The target is the RNA-binding protein KhpA from candidate-phyla bacteria, or possibly one domain of it. Its binding site spans helices, strands and loops, mixing exposed hydrophobic side chains with many lysines and arginines and a small acidic patch.

Target sequence: MEDLLKYILEQIASSPEKIKVERSDEEAATVFTINAKDEDKGKIIGKGGKNIKAIRDIVSIIARKENKRVFLKVE

Starting antibody Fv: VH: EVKLVESEGGLVQPGSSMKFSCTASGFTFSKSLMAWVRQVPGKGLEWVANILDQGYDVDYLDSLKSRFIISRDNAKNILYLQMSSLKSEDTATYYCARDSLAGLFDYWGQGTTLTVSS VL: DIVMTQSQKFMSTSVGDRVSVTCKASQNVNKFLAWYQQKPGQSPKALIYSATKRQSGVPDRFTGSGSGTDFTLTINNVQSEDLAYFCQQSDEPPLTFGGGTKLEIK

Structure prediction before any mutation:
């Protein structure tokens, strides 16, 4: 999960070396906190959240093996 | 103390629009997953929509996504539900709720009633 | 969509009794099941999450059990109020609720 998420984010970002992903396992969810340069946050989120929702949907397919809901936060 | 207070409900005609707000206090609203859940008379509870803390990622019940818009104002600690093209089946009590990430809506507002009737 | 079924809509009971409210999921939801209580004229109140874990402040007379598709809320020492109980799954969206079970106190 984390490797795929980080790979996708690095392909989007102008400064991939500044991408940091932190995983938090909650009782019924996995939350990934994404840190990026300000200019890359817009690319990751996309217009109307289109990009980040697509990324979450892909990661969530893999997360079904762990039976948890996935959420992505950009900070 | 966690507190969620929905705006006043009302009686509207089919085809109308309406917007509910929910004022939150007693927790860090800007870091919380929020939801609207409605209780339809005689049918029980139905999840309507949720919105992630930054407001960019939203999900809707498929049957409602063309007519309902969830949004939030983190500076004012307000959750919104914009409803358009209202139908009689939208008649319900609407609850503002916090999603705990433990698979539980752990705090609920007192509810606000929408009646859609000709 | 995962359908949550509470087959008994009403249950007659008396103060002090032990009652079991059942909930069945249309597919395996593992442990991702919550229970709520609703008093007349009030909003739902969280009781149980992860099938068996009591929410903070909930008395130990409420006990959740089960996993997979079959779940039970056991209520010991039933109180004097007419109350409704709902299950809800959180395994996958859309999050769905059971139709509810109302206790009728005789």
């Amino acid at each position: 999960m984390e490797d795929l998420l980080k790979y996708i984010l690095e392909q989007i970002a102008s400064s991939p070396e500044k991408i940091k992903v932190e995983r938090s396992d909650e009782e019924a969810a996995t939350v990934f906190t994404i840190n990026a340069k300000d200019e890359d946050k817009g690319k990751i989120i996309g217009k109307g959240g289109k990009n980040i929702k697509a990324i979450r949907d892909i990661v969530s397919i893999i997360a079904r093996k762990e039976n948890k809901r996935v959420f992505l936060k950009v900070e | 103390e966690v507190k969620l207070v929905e705006s006043e409900g009302g009686l509207v005609q089919p085809g109308s629009s309406m917007k509910f707000s929910c004022t939150a206090s007693g927790f860090t609203f800007s870091k919380s997953l929020m939801a609207w859940v409605r209780q339809v008379p005689g049918k029980g509870l139905e999840w309507v929509a949720n919105i992630l803390d930054q407001g960019y990622d939203v999900d809707y019940l498929d049957s409602l996504k063309s007519r309902f818009i969830i949004s939030r104002d983190n500076a004012k600690n307000i959750l919104y539900l914009q409803m358009s093209s209202l139908k009689s089946e939208d008649t319900a009590t609407y609850y503002c709720a916090r999603d705990s990430l433990a698979g539980l809506f752990d705090y609920w507002g007192q509810g606000t009633t929408l009646t859609v009737s000709s | 969509d995962i359908v949550m079924t509470q087959s008994q809509k009403f249950m007659s009971t008396s103060v002090g009794d032990r009652v079991s409210v059942t909930c069945k999921a249309s597919q395996n939801v593992n442990k991702f099941l919550a229970w709520y209580q609703q008093k007349p004229g009030q909003s739902p109140k969280a009781l149980i999450y992860s099938a068996t874990k009591r929410q903070s402040g909930v008395p130990d007379r409420f006990t959740g059990s089960g996993s997979g598709t079959d779940f039970t809320l056991t209520i010991n020492n039933v109180q004097s109020e007419d109350l409704a109980y709902f299950c809800q799954q959180s395994d996958e969206p859309p999050l769905t609720f059971g139709g509810g079970t109302k206790l009728e106190i005789k």

Binder residues are marked HC (heavy chain) or LC (light chain), unmarked residues belong to the target, and numbering is sequential along each chain. All structures and binding effects here are computed, not measured. Each variant is compared with its parent, the best design up to that point.

## Variant 1: HC 53

Asparagine in place of HC Asp53 is expected to reduce affinity. The parent's aspartate, in CDR-H2, lies against Lys73 and forms a salt bridge with it. Losing that charge pairing is a plausible cause, although the variant cannot be placed reliably on the target.

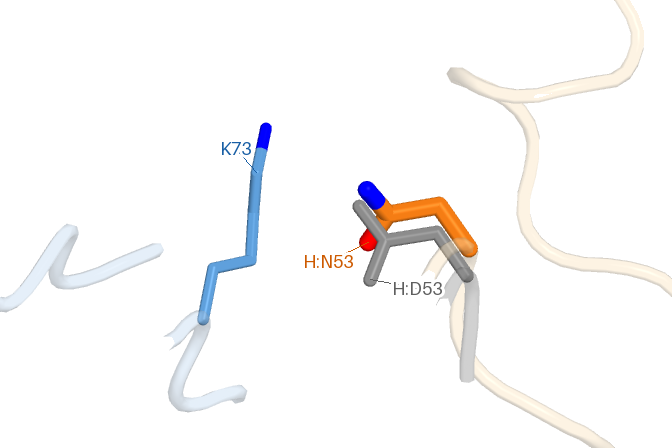
Asparagine (orange) in place of HC Asp53 (gray), with the target's Lys73 in blue. These views use one predicted model apiece and draw its polar contacts as dashes; some don't hold up in repeat predictions, and the text doesn't count them.

## Variant 2: HC 54

Leucine in place of HC Gln54 is also expected to reduce affinity. The glutamine only grazes Val74, and the variant's binding geometry is uncertain, so the contacts do not explain the loss.

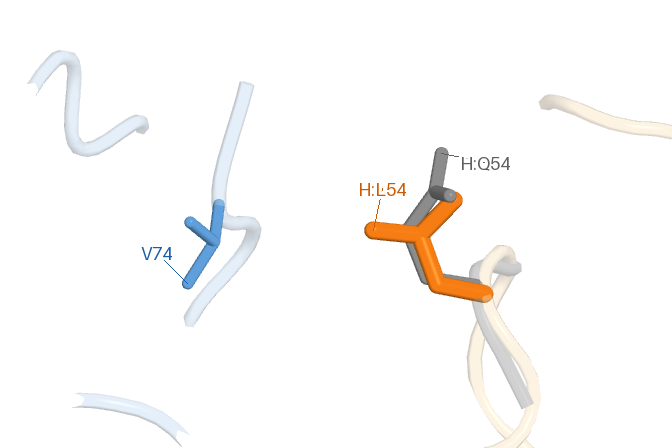
Leucine in place of HC Gln54, shown with Val74.

## Variant 3: HC 50

With threonine in place of HC Asn50, predicted affinity is essentially unchanged. Either small polar side chain makes only marginal contact with Arg69. HC Gln54 gains a hydrogen bond to the Val74 backbone without evident benefit, and the parent is retained.

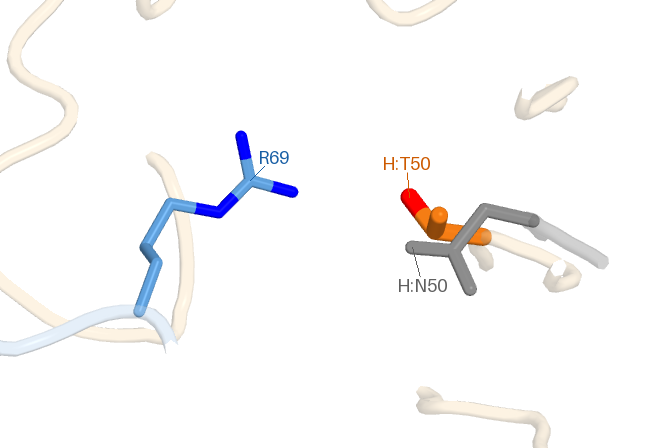
Threonine in place of HC Asn50, shown with Arg69.

## Variant 4: HC 100 and LC 30

Together, asparagine in place of HC Ser100 and tyrosine in place of LC Asn30 are expected to enhance affinity greatly. Neither residue at HC 100 holds a lasting target contact. In CDR-L1, the old asparagine touches and hydrogen-bonds to Asn67, whereas the tyrosine rests against Arg64, a suitable partner for an aromatic ring.

LC Lys31 takes over the Asn67 contact, and HC Leu101 trades a backbone hydrogen bond with Ala28 for one with Arg69. HC Ala102 leaves Glu27, and LC Phe32 leaves Ala28. This rearrangement may underlie the gain, but neither change can be credited alone. Both are carried forward.

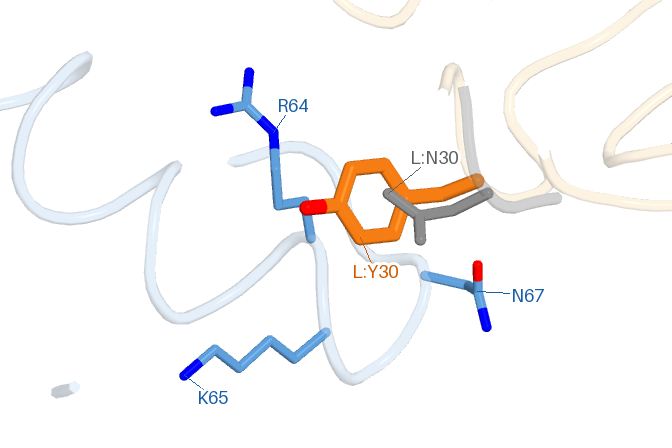
Tyrosine in place of LC Asn30, with Arg64, Lys65 and Asn67 and the parent overlaid on the new pose.

## Variant 5: HC 57

Asparagine in place of HC Asp57 is expected to enhance affinity. A salt bridge with Arg56 gives way to a hydrogen bond with the Leu72 backbone. Unlike aspartate, the amide can donate a hydrogen bond, which may suit this strand better. Elsewhere, LC Asp91 meets Arg64 and HC Asp53 loses its packing against Lys73. This variant becomes the parent.

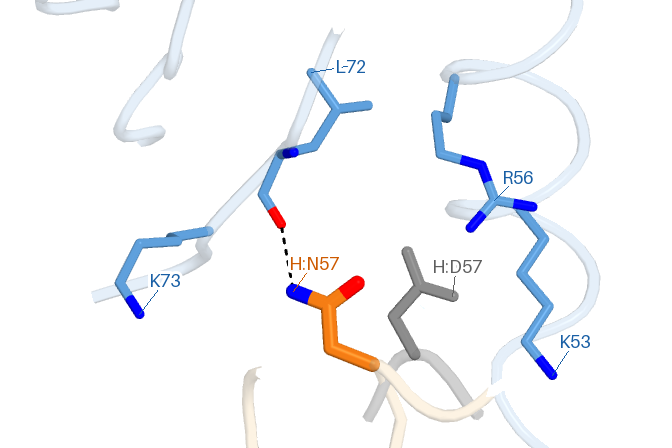
Asparagine in place of HC Asp57, shown with Lys53, Arg56, Leu72 and Lys73.

## Variant 6: LC 32

Aspartate in place of LC Phe32 is expected to reduce affinity sharply. The parent's ring nestles among Arg64, Asn67, Lys68 and Arg69. The aspartate instead pairs with Arg56, with the antibody bound in a different orientation. Despite its positive charge, the original patch apparently favors a broad packing surface over a small acid.

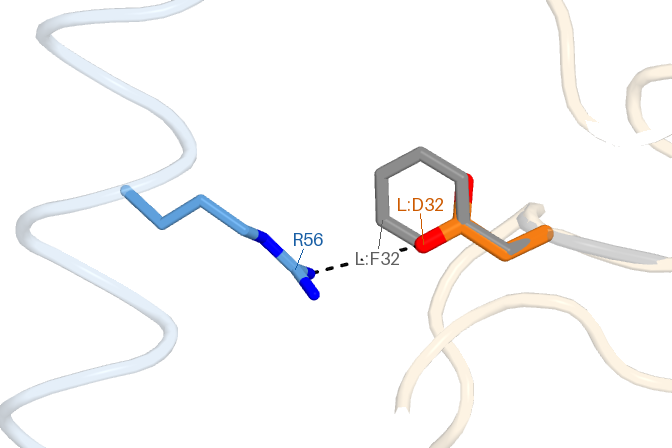
Aspartate in place of LC Phe32, with Arg56 and the parent overlaid on the new pose.

## Variant 7: LC 32

Proline in place of LC Phe32 is likewise expected to reduce affinity greatly. Of the ring's partners, proline keeps only Arg69, while LC Tyr30 and LC Asp91 lose their packing against Arg64. New heavy-chain contacts do not compensate, suggesting that the large ring helps organize this region.

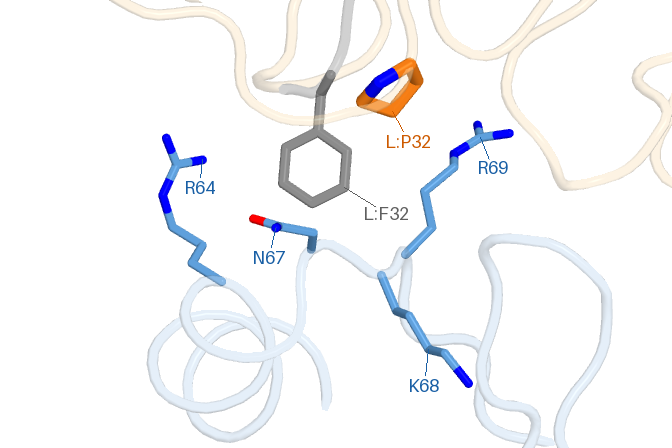
Proline in place of LC Phe32, shown with Arg64, Asn67, Lys68 and Arg69.

## Variant 8: LC 53

Arginine in place of LC Lys53 leaves expected affinity about the same. Both side chains reach from CDR-L2 to lie against Glu27 and form a salt bridge, so either positive group seems adequate. The lysine stays.

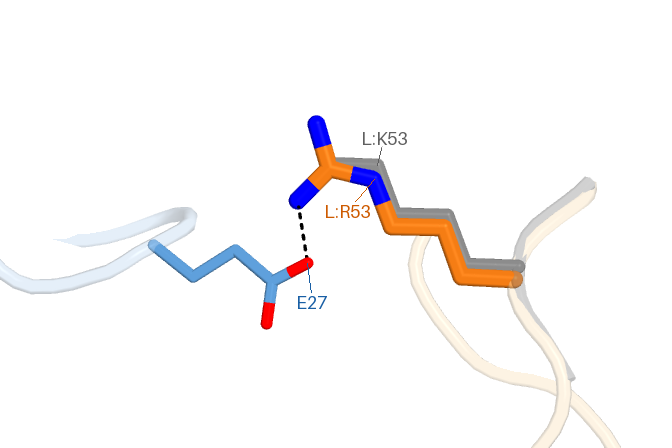
Arginine in place of LC Lys53, shown with Glu27.

## Variant 9: HC 99 and HC 101

Combining glutamate in place of HC Asp99 with glutamine in place of HC Leu101 is expected to reduce affinity substantially. These CDR-H3 positions keep their interactions with Arg69 and Phe71, and the glutamine adds contact with Ala29. However, the antibody shifts: HC Tyr56 loses its Ile52 packing and Val74 hydrogen bond, and the HC Val58 backbone releases Lys53. The longer acid or the more polar neighbor of Phe71 could be responsible, but their effects cannot be separated.

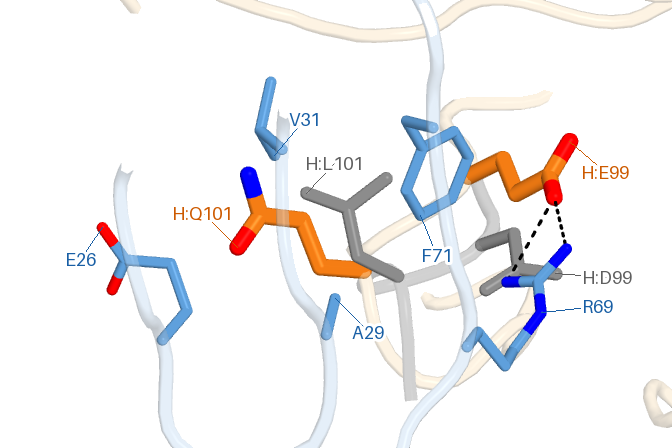
Glutamate in place of HC Asp99 and glutamine in place of HC Leu101, with target residues including Ala29, Arg69 and Phe71.

## Variant 10: HC 52

A large reduction in affinity is expected with proline in place of HC Leu52. Leucine makes hydrophobic contact with Phe71, whereas proline has no persistent partner and may also distort CDR-H2. New contacts from HC Gln54 and HC Asn57 do not offset the loss.

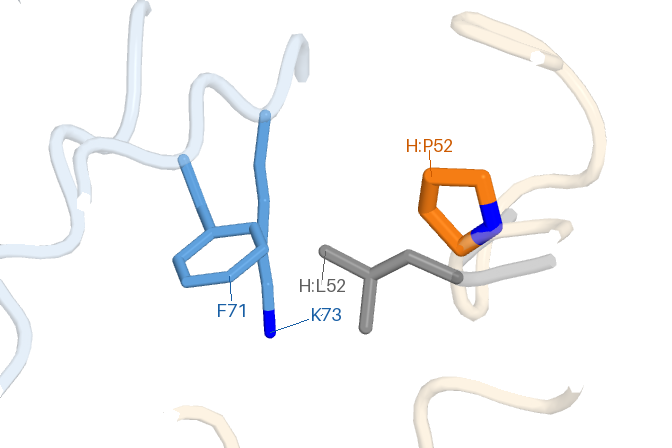
Proline in place of HC Leu52, shown with Phe71 and Lys73.

## Variant 11: LC 30 and LC 92

Glycine in place of LC Tyr30, with threonine in place of LC Glu92, has little effect on predicted affinity. Arg64 loses both the tyrosine packing and the glutamate salt bridge, while HC Asp53 regains contact with Lys73. The contacts do not fully explain this tolerance, which cautions against crediting the tyrosine alone for variant 4. Neither change is kept.

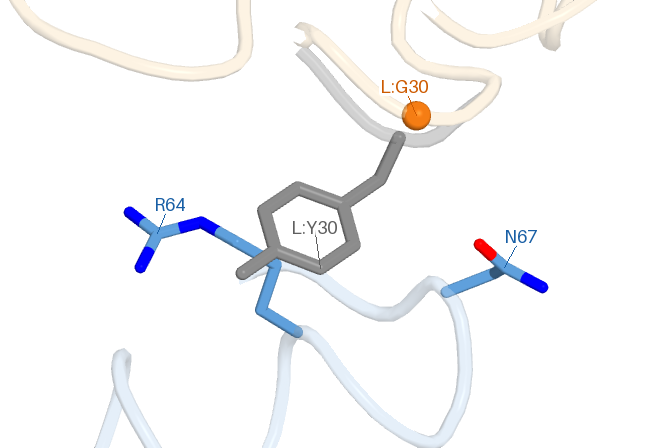
Glycine in place of LC Tyr30, shown with Arg64 and Asn67.

## Variant 12: HC 56 and LC 49

Phenylalanine in place of HC Tyr56 and histidine in place of LC Tyr49 are jointly expected to reduce affinity. The phenylalanine still touches Ile45, Ile52 and Val74 but lacks the hydroxyl to hydrogen-bond with the Val74 backbone. In the light-chain framework, histidine loses the tyrosine's packing and hydrogen bond with Glu27. Either loss may matter.

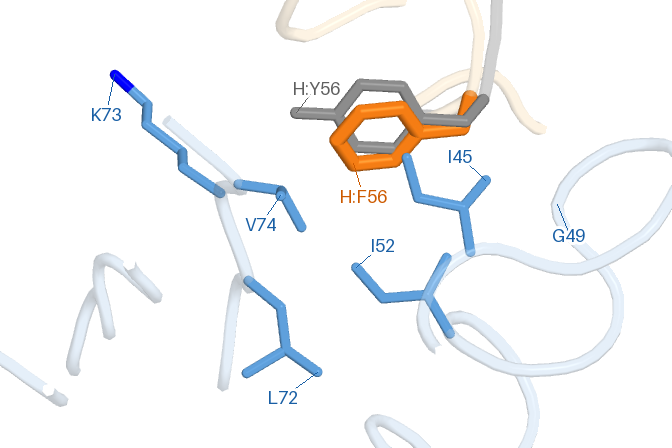
Phenylalanine in place of HC Tyr56, with target residues including Ile45, Ile52 and Val74.

## Variant 13: HC 59

Expected affinity holds steady with glutamate in place of HC Asp59. Both acids form a salt bridge with Arg56, whose flexible side chain probably accommodates the extra length. The parent is retained.

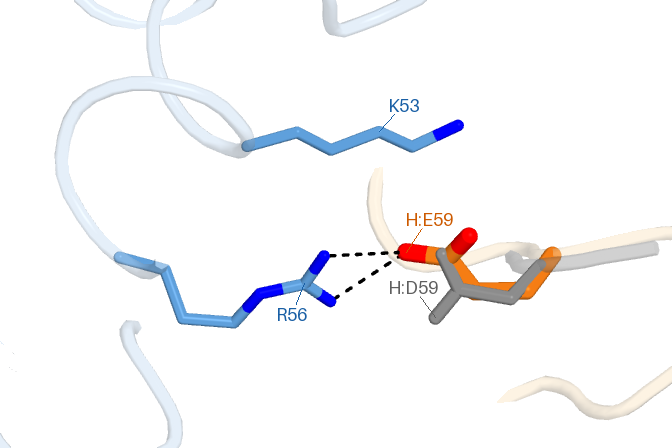
Glutamate in place of HC Asp59, shown with Lys53 and Arg56.

## Variant 14: HC 55

Glutamate in place of HC Gly55 is expected to enhance affinity. Neither residue makes sustained contact with the target. HC Asp53 again lies against Lys73, while Arg64 loses its LC Asp91 packing and LC Glu92 salt bridge. These contacts offer no clear explanation, though longer-range attraction to the basic site or an altered CDR-H2 shape might contribute. The change is carried forward.

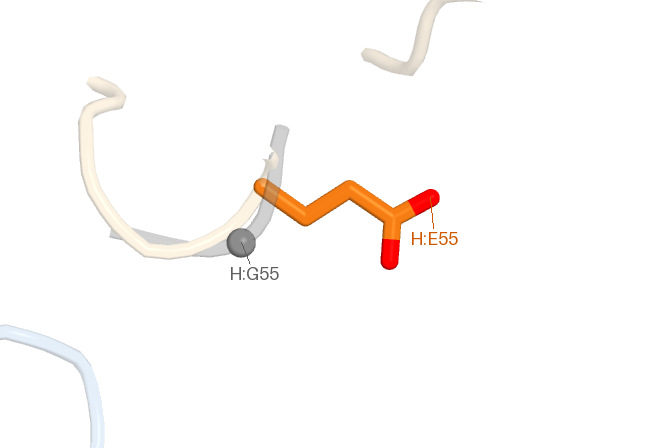
Glutamate in place of HC Gly55, with no target residue near enough to be drawn.

## Variant 15: HC 99

Proline in place of HC Asp99 is expected to reduce affinity severely. The salt bridge with Arg69 disappears, and proline forms no stable contact of its own. Lost charge pairing, a constrained CDR-H3 backbone or both may outweigh the contacts gained elsewhere.

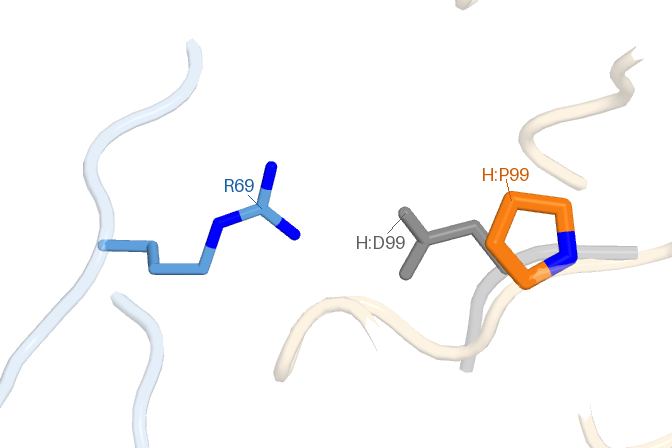
Proline in place of HC Asp99, shown with Arg69.

## The resulting design

Variant 14 is the best design overall, with a confidently modelled interface and a predicted affinity far above that of the starting antibody. It carries glutamate in place of HC Gly55, asparagine in place of both HC Asp57 and HC Ser100, and tyrosine in place of LC Asn30.

Final sequence: VH: EVKLVESEGGLVQPGSSMKFSCTASGFTFSKSLMAWVRQVPGKGLEWVANILDQEYNVDYLDSLKSRFIISRDNAKNILYLQMSSLKSEDTATYYCARDNLAGLFDYWGQGTTLTVSS VL: DIVMTQSQKFMSTSVGDRVSVTCKASQNVYKFLAWYQQKPGQSPKALIYSATKRQSGVPDRFTGSGSGTDFTLTINNVQSEDLAYFCQQSDEPPLTFGGGTKLEIK

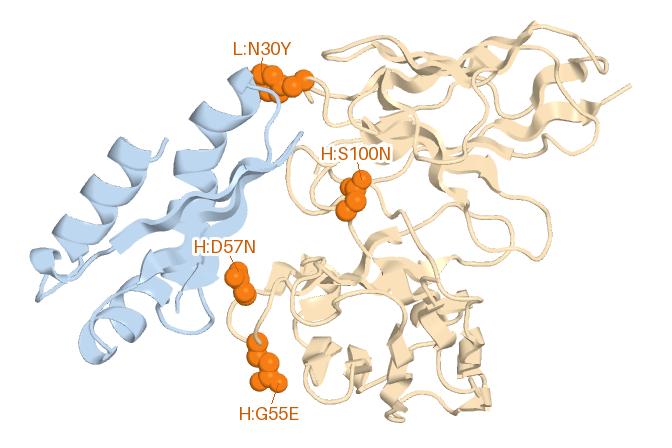
The final complex, with the target in pale blue, the binder in pale orange and side chains that differ from the start as orange spheres.

The predictions favor hydrophobic packing on Phe71, supplied by leucines at HC 33, HC 52 and HC 101, and an aromatic ring at LC 32 against Arg64, Asn67, Lys68 and Arg69. They also favor aspartates at HC 53 and HC 99, facing Lys73 and Arg69 respectively, an amide at HC 57 for the Leu72 backbone, and glutamate at HC 55. Tyrosines at HC 56 and LC 49 combine packing with hydrogen bonds, although they are tested only together. Either acid serves at HC 59, and either lysine or arginine at LC 53.

The predictions disfavor proline at HC 52, HC 99 or LC 32, leucine at HC 54, and glutamate at HC 99 combined with glutamine at HC 101. Although the site is rich in positive charge, an acid is not favored everywhere: aspartate fares worse than a hydrogen-bonding amide at HC 57 and far worse than an aromatic ring at LC 32.